The target is the HTH-type transcriptional regulator YdeO from Enterobacteriaceae.

Target sequence: MLSVSGKVRNIVNMKLAHPWKLKDICDCLYISESLLKKKLKQEQTTFSQILLDARMQHAKNLIRVEGSVNKIAEQCGYASTSYFIYAFRKHFGNSPKRVSKEYRCQSHMGMNTGNTMNALAILLFANE

Starting nanobody (numbered sequentially, not by an antibody scheme): QVQLQESGGGLVQPGGSLRLSCAASGFTSNNPDMSWVRQAPGEGREWVSDIILSTGRTFYADSVKGRFTIARDNVKNTLYLLMDSLKSDDTAVYYCARPKEDDPVPTDEADLHWGQGTQVTVSS

Predicted complex (target, then binder):
């Protein structure tokens, strides 16, 4: 049984680059904007946070296939690559380029369980 | 009518302090992210600090961590930037920004409401 936030996440994940508005979600769920906001607040989140989280998780996954940061930004619905880099760094604490470098460094070293230099990559990718 | 108005800029010596204010009016949304952004002449914009109103989470650019503090007064609907240990590199026009009401996740700087800015000059 999906929470309201889970239903919203499923909807936005169908097309992450789509310029989702709160009204679009309300139309999909057949509820008012005020009721959706209330239910999401009860789950300690917002539509904006759900959409941001979904796009940032997608960006993290795309880094694994070595797409350009410009292409990753587009696939996550960002019209500005510089704004995407800012949003990613705000969300994860590190730039897309830095996270990509840590991932490739970790993968190149194989099963190396090294210390602090790999801690960020392990933290960012541990739940996969 | 939607309006963001910055104030509190001025001329200050290195090592000095300033408090910037951004008064917001005409908005009906009550939980936007709000940001301080600066731009020196001839340079690109630098995102200085954010506050996520719904969670209270804050973000700071590496260039200002430990020196700047973002805060919001929800009663006055006013965003602050407390700037300590100012350096010449901090000289810029400082803007506050927030998302437009019908764009909950901005994807470009053009998707934001911007104030007119306040000048901060750090010079001996």

All structures and binding outcomes here are computed predictions, with no experiments behind them.

## Step 1: E109M

E109M, in the binder's CDR3, seems to hurt predicted binding. The glutamate hydrogen-bonds to target S80 and S82 and rests against Y83. Methionine cannot replace those bonds, which may be why the variant has no reliable placement. The starting design remains the template, the best design so far, on which each change is tried.

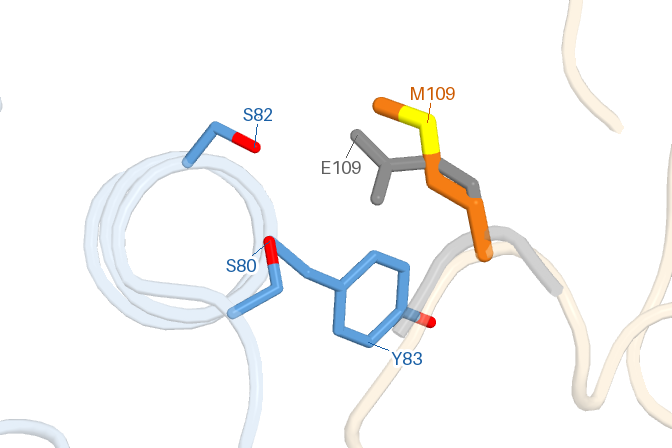
E109M beside target S80, S82 and Y83, with the old side chain gray, the new one orange and target residues blue. Dashes in these pictures mark polar contacts in a single prediction; a bond that most other predictions lack is treated as absent in the text.

## Step 2: D33Y+S54R

With D33Y+S54R, predicted affinity falls relative to the template. D33 in CDR1 forms a salt bridge with target K90, while S54 in CDR2 has no consistent partner. Losing the charge pair is a plausible cause, but the variant's pose is too uncertain to tell.

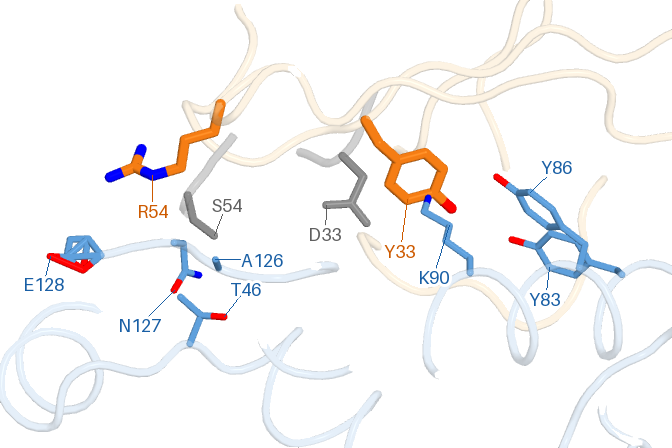
D33Y+S54R, with target residues including Y83, Y86 and K90.

## Step 3: V105M+D108Q

V105M+D108Q in CDR3 is expected to make the binder superior to the template, and both changes carry forward. V105 lies against target S48 and L51. In a shifted pose, the longer methionine reaches L52, Y83, Y86, A87 and K90.

Binder position 108 trades packing against target A79 and S80 for a hydrogen bond to the G77 backbone, and binder T107 loses its backbone bonds to A79 and S80. Broader packing may outweigh that loss, though neither change can be credited alone.

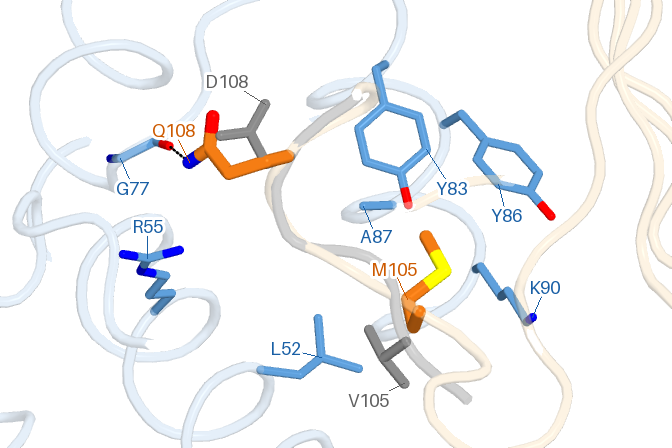
V105M+D108Q near target L52, G77, Y83 and Y86, with the old binder overlaid on the new pose.

## Step 4: D33I+P106Y

Upon D33I+P106Y, the complex is predicted to form far less readily. Isoleucine cannot keep D33's hydrogen bond to target Y86 or its salt bridge with K90. Binder P106, whose backbone bonds to target Y83, gives way to a bulkier residue that restrains the loop less. Either could matter, and no dependable pose emerges.

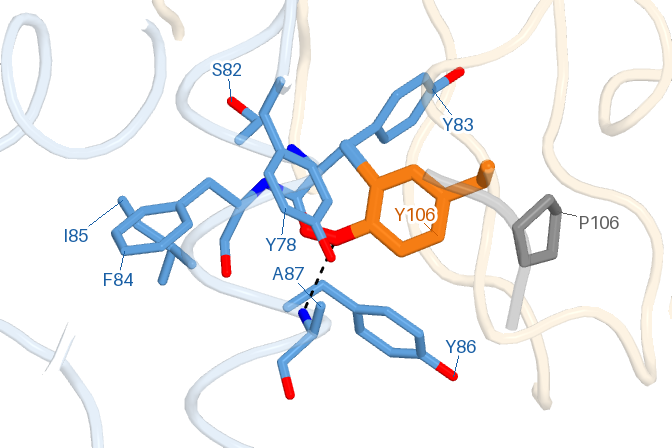
P106Y among target residues including Y78, Y83 and Y86.

## Step 5: P104V

P104V in CDR3 is a large predicted improvement and joins the template. The proline has no stable contact at this stage, and valine only grazes target S48, so the benefit looks indirect.

The pose shifts: binder D103 gains a salt bridge with target K37, and binder M105 picks up target S48 while leaving K90. Binder P106 loses its backbone bond to target Y83. Removing proline's constraint probably lets the loop seat its other residues better.

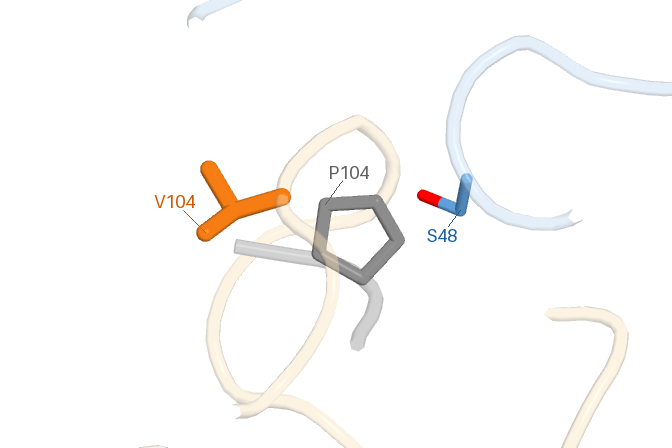
P104V beside target S48, with the old binder overlaid on the new pose.

## Step 6: P106L+T107W

P106L+T107W seems to hurt predicted binding badly. In the template's CDR3, P106 sits against target Y83, while T107 touches target Y78 and again pairs backbone to backbone with A79 and S80. The variant cannot be placed with confidence. Larger side chains may be incompatible with such a close approach of the two main chains.

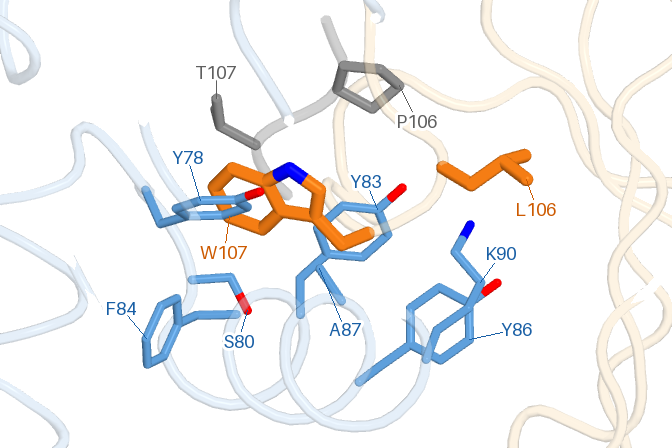
P106L+T107W overlaid on the earlier pose, near target Y78, S80 and Y83.

## Step 7: D102E+V104E

D102E+V104E in CDR3 raises predicted affinity, and the pair is kept. Binder position 102 only brushes target S48, before and after. E104 now lies along target K21 and forms a salt bridge with it. That charge pair is the likeliest explanation, although the changes are not tested separately.

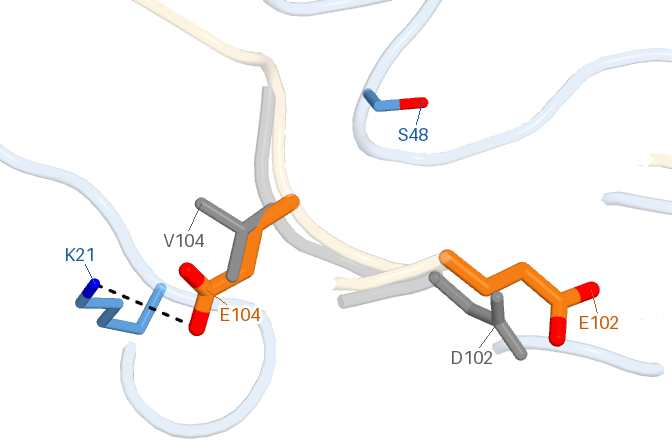
D102E+V104E with target K21 and S48.

## Step 8: E104N+Q108A

In modelled binding, E104N+Q108A surpasses the template and replaces it. N104 gives up the salt bridge but stays against target K21 and hydrogen-bonds to the L22 backbone. A108 keeps glutamine's contact with target A79 using just a methyl group.

Binder D103 also gains a backbone bond to target S48, while coming close to the like-charged E33. The new hydrogen bonds seem to compensate for less favorable electrostatics.

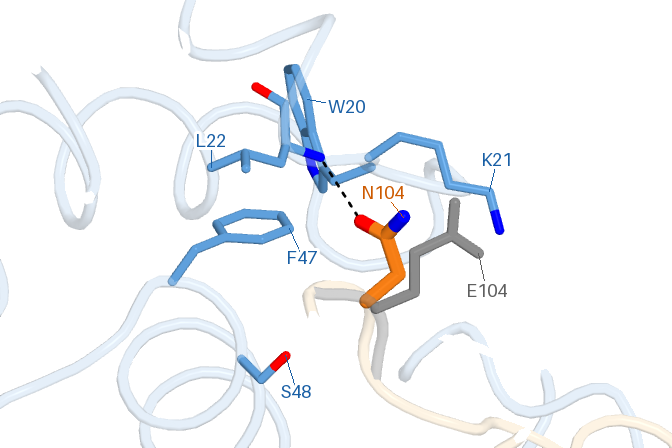
E104N near target K21, L22 and S48.

## Step 9: S35V+M105F

After S35V+M105F, the complex is expected to form less readily. V35 in CDR1 presses against target Y86, which serine hardly reaches. F105 meets the same target residues as methionine: S48, L51, L52, R55 and Y78.

However, the backbone bonds from binder positions 103 and 105 to target S48 disappear, as do binder N104's contacts with target K21 and L22. Binder E102 gains a backbone bond to S48, apparently too little compensation. The rigid ring may displace the loop, though V35 could contribute too.

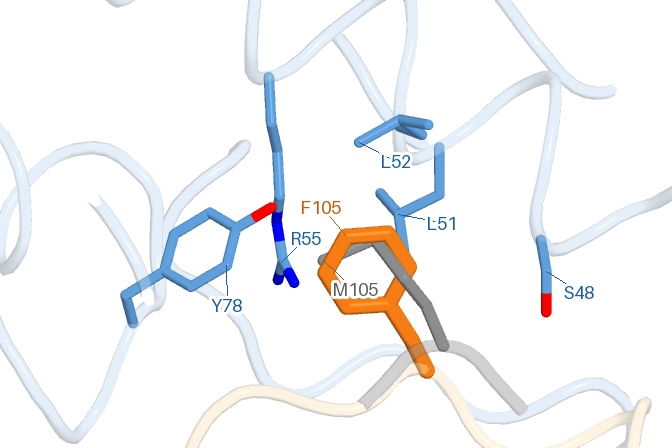
M105F with target S48, L51, L52, R55 and Y78.

## Step 10: D103S+L112V

D103S+L112V in CDR3 is a severe predicted impairment. D103 contacts target L22 and forms a salt bridge with K37, whereas binder L112 merely skims target Y83. Serine is shorter and uncharged, making the lost salt bridge the main suspect, but there is no trustworthy pose to confirm it.

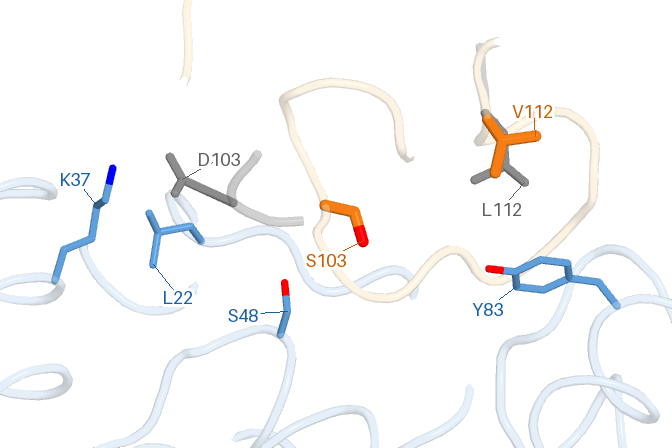
D103S+L112V overlaid on the earlier pose, with target L22, K37, S48 and Y83.

## Step 11: S35F+P106M

S35F+P106M appears to weaken modelled binding. F35 reaches target Y83 and Y86, and M106 retains proline's contact with Y83. Other contacts are reshuffled: binder W47 gains a hydrogen bond to target S82, while binder D50 and E109 lose their packing against target K90 and Y83, respectively. The extra bulk may disturb these neighbors.

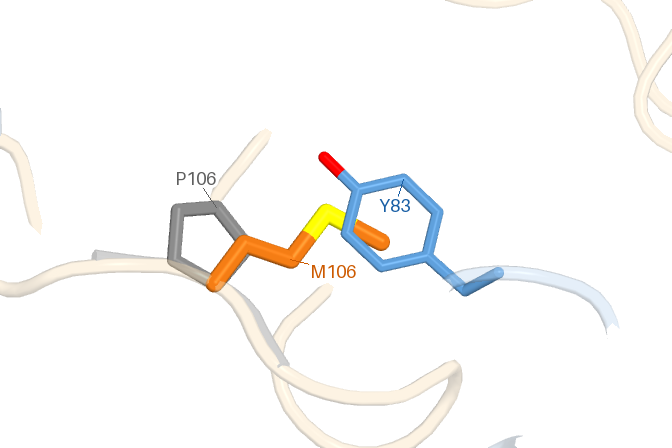
P106M beside target Y83.

## Step 12: F59I+M105N

With F59I+M105N, computed affinity drops far below the template's. The pose shifts, and CDR2 position 59 moves from target K90 to R89. N105 hydrogen-bonds to target Q49 but no longer reaches L51, R55 or Y78. A short, polar amide probably suits this largely nonpolar patch poorly, though losing the ring at 59 may add to the cost.

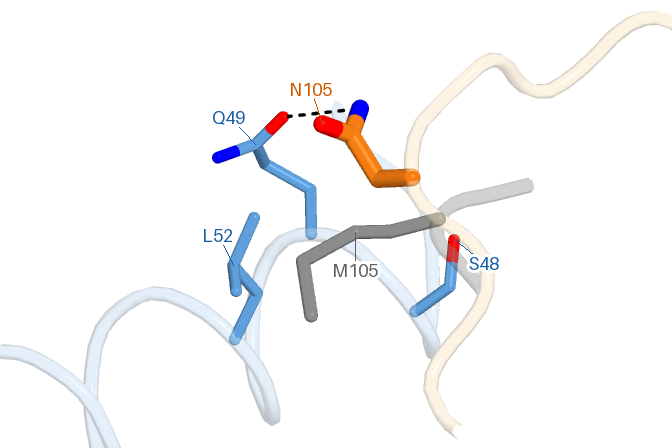
M105N with target S48, Q49 and L52, with the old binder overlaid on the new pose.

## Step 13: N104E+M105V

N104E+M105V is predicted to leave the binder inferior to the template. Valine keeps target S48, L51 and L52 but falls short of R55 and Y78, and binder positions 103 and 105 lose their backbone bonds to S48. E104 now scarcely meets target K21, its salt bridge partner in step 7, which suggests that this pairing depends on the rest of the loop.

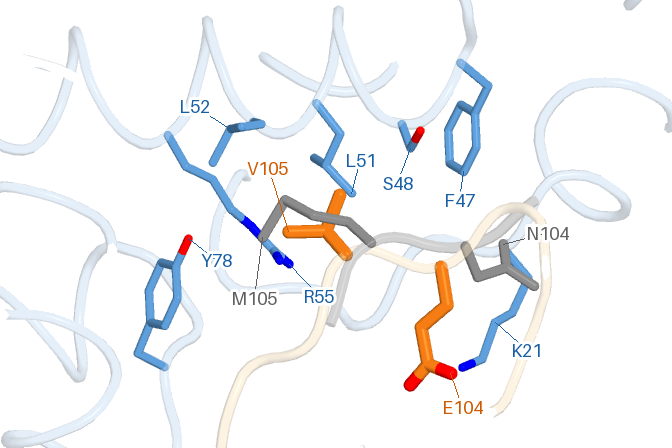
N104E+M105V near target K21, S48, L51, L52, R55 and Y78.

## Step 14: D50Q+D103L

Upon D50Q+D103L, the modelled complex forms much less readily. Q50 in CDR2 hydrogen-bonds to target Y86 and K90 but lacks aspartate's salt bridge to the lysine. L103 retains only the contact with target L22, losing K37 and S48. Neutral side chains seem to be poor substitutes for acids opposite these lysines, although each change's share is unknown.

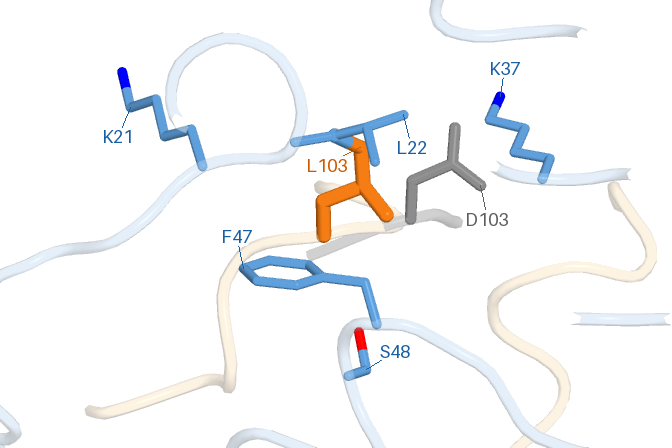
D103L near target L22, K37 and S48.

## Step 15: S35D

S35D is a probable impairment of predicted binding. The new aspartate hydrogen-bonds to target Y86 and forms a salt bridge with K90, but binder D50 loses its own bond to Y86. The two acids may be competing for the same partners, so an attractive new contact need not be a net gain.

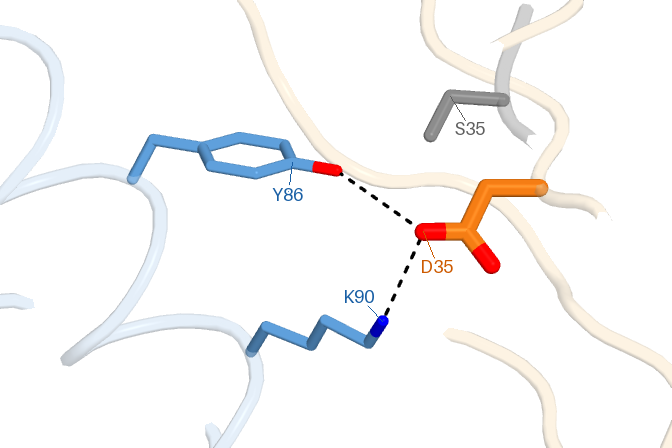
S35D with target Y86 and K90.

## Step 16: N104G+A108D

N104G+A108D seems to reduce predicted binding. Glycine gives up the contacts with target K21 and L22, and binder D103 and M105 lose their backbone bonds to target S48. D108 touches target A79 and S80 without adding a hydrogen bond. A looser, less anchored loop could explain the result.

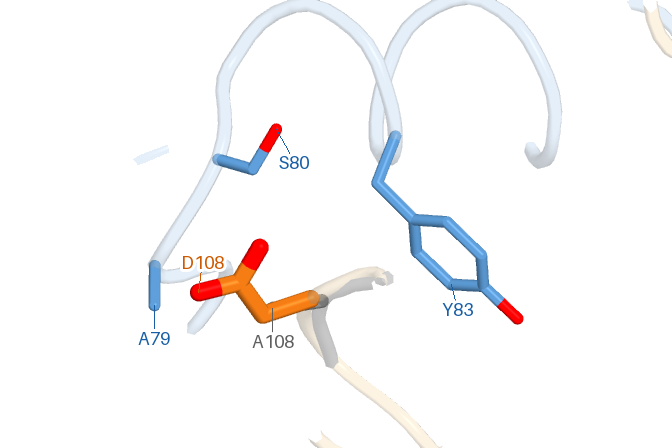
A108D near target A79, S80 and Y83.

## The resulting design

The best design is the template from step 8, predicted to bind far better than the start. Its net changes are D102E+P104N+V105M+D108A, all in CDR3.

Final sequence: QVQLQESGGGLVQPGGSLRLSCAASGFTSNNPDMSWVRQAPGEGREWVSDIILSTGRTFYADSVKGRFTIARDNVKNTLYLLMDSLKSDDTAVYYCARPKEEDNMPTAEADLHWGQGTQVTVSS

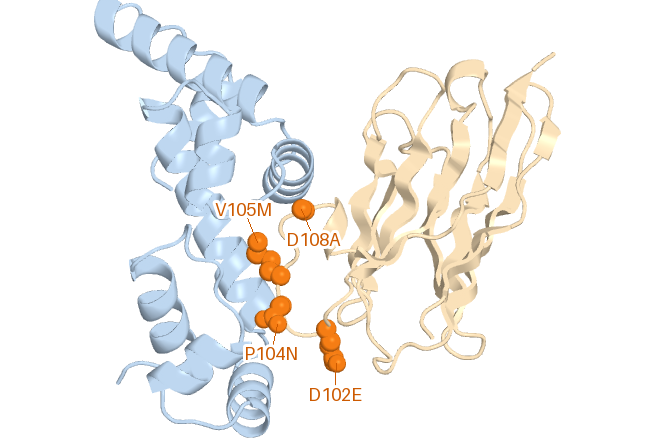
The final complex, with the target pale blue, the binder pale orange and side chains that differ from the start as orange spheres.

The predictions favor a CDR3 that combines side-chain fit with backbone hydrogen bonds. They prefer an acid at binder position 103 facing target K37, asparagine at 104 reaching the target's L22 backbone, and a long, flexible, nonpolar methionine at 105 across target L51, L52, R55 and Y78.

Further along, compact binder residues P106, T107 and A108 accompany backbone pairing with target A79 and S80, and binder E109 accepts hydrogen bonds from target S80 and S82. Outside CDR3, the binder's aromatic W47 and F59 and acidic D50 cover target Y83, Y86 and K90.

The predictions argue against proline at binder position 104 and against replacing the small serine at 35. They also disfavor neutralizing the acids at 50, 103 and 109, adding bulk at 106 and 107, and putting short or aromatic side chains at 105. Most of these lessons come from paired changes, so they are less certain than those from P104V, E109M and S35D.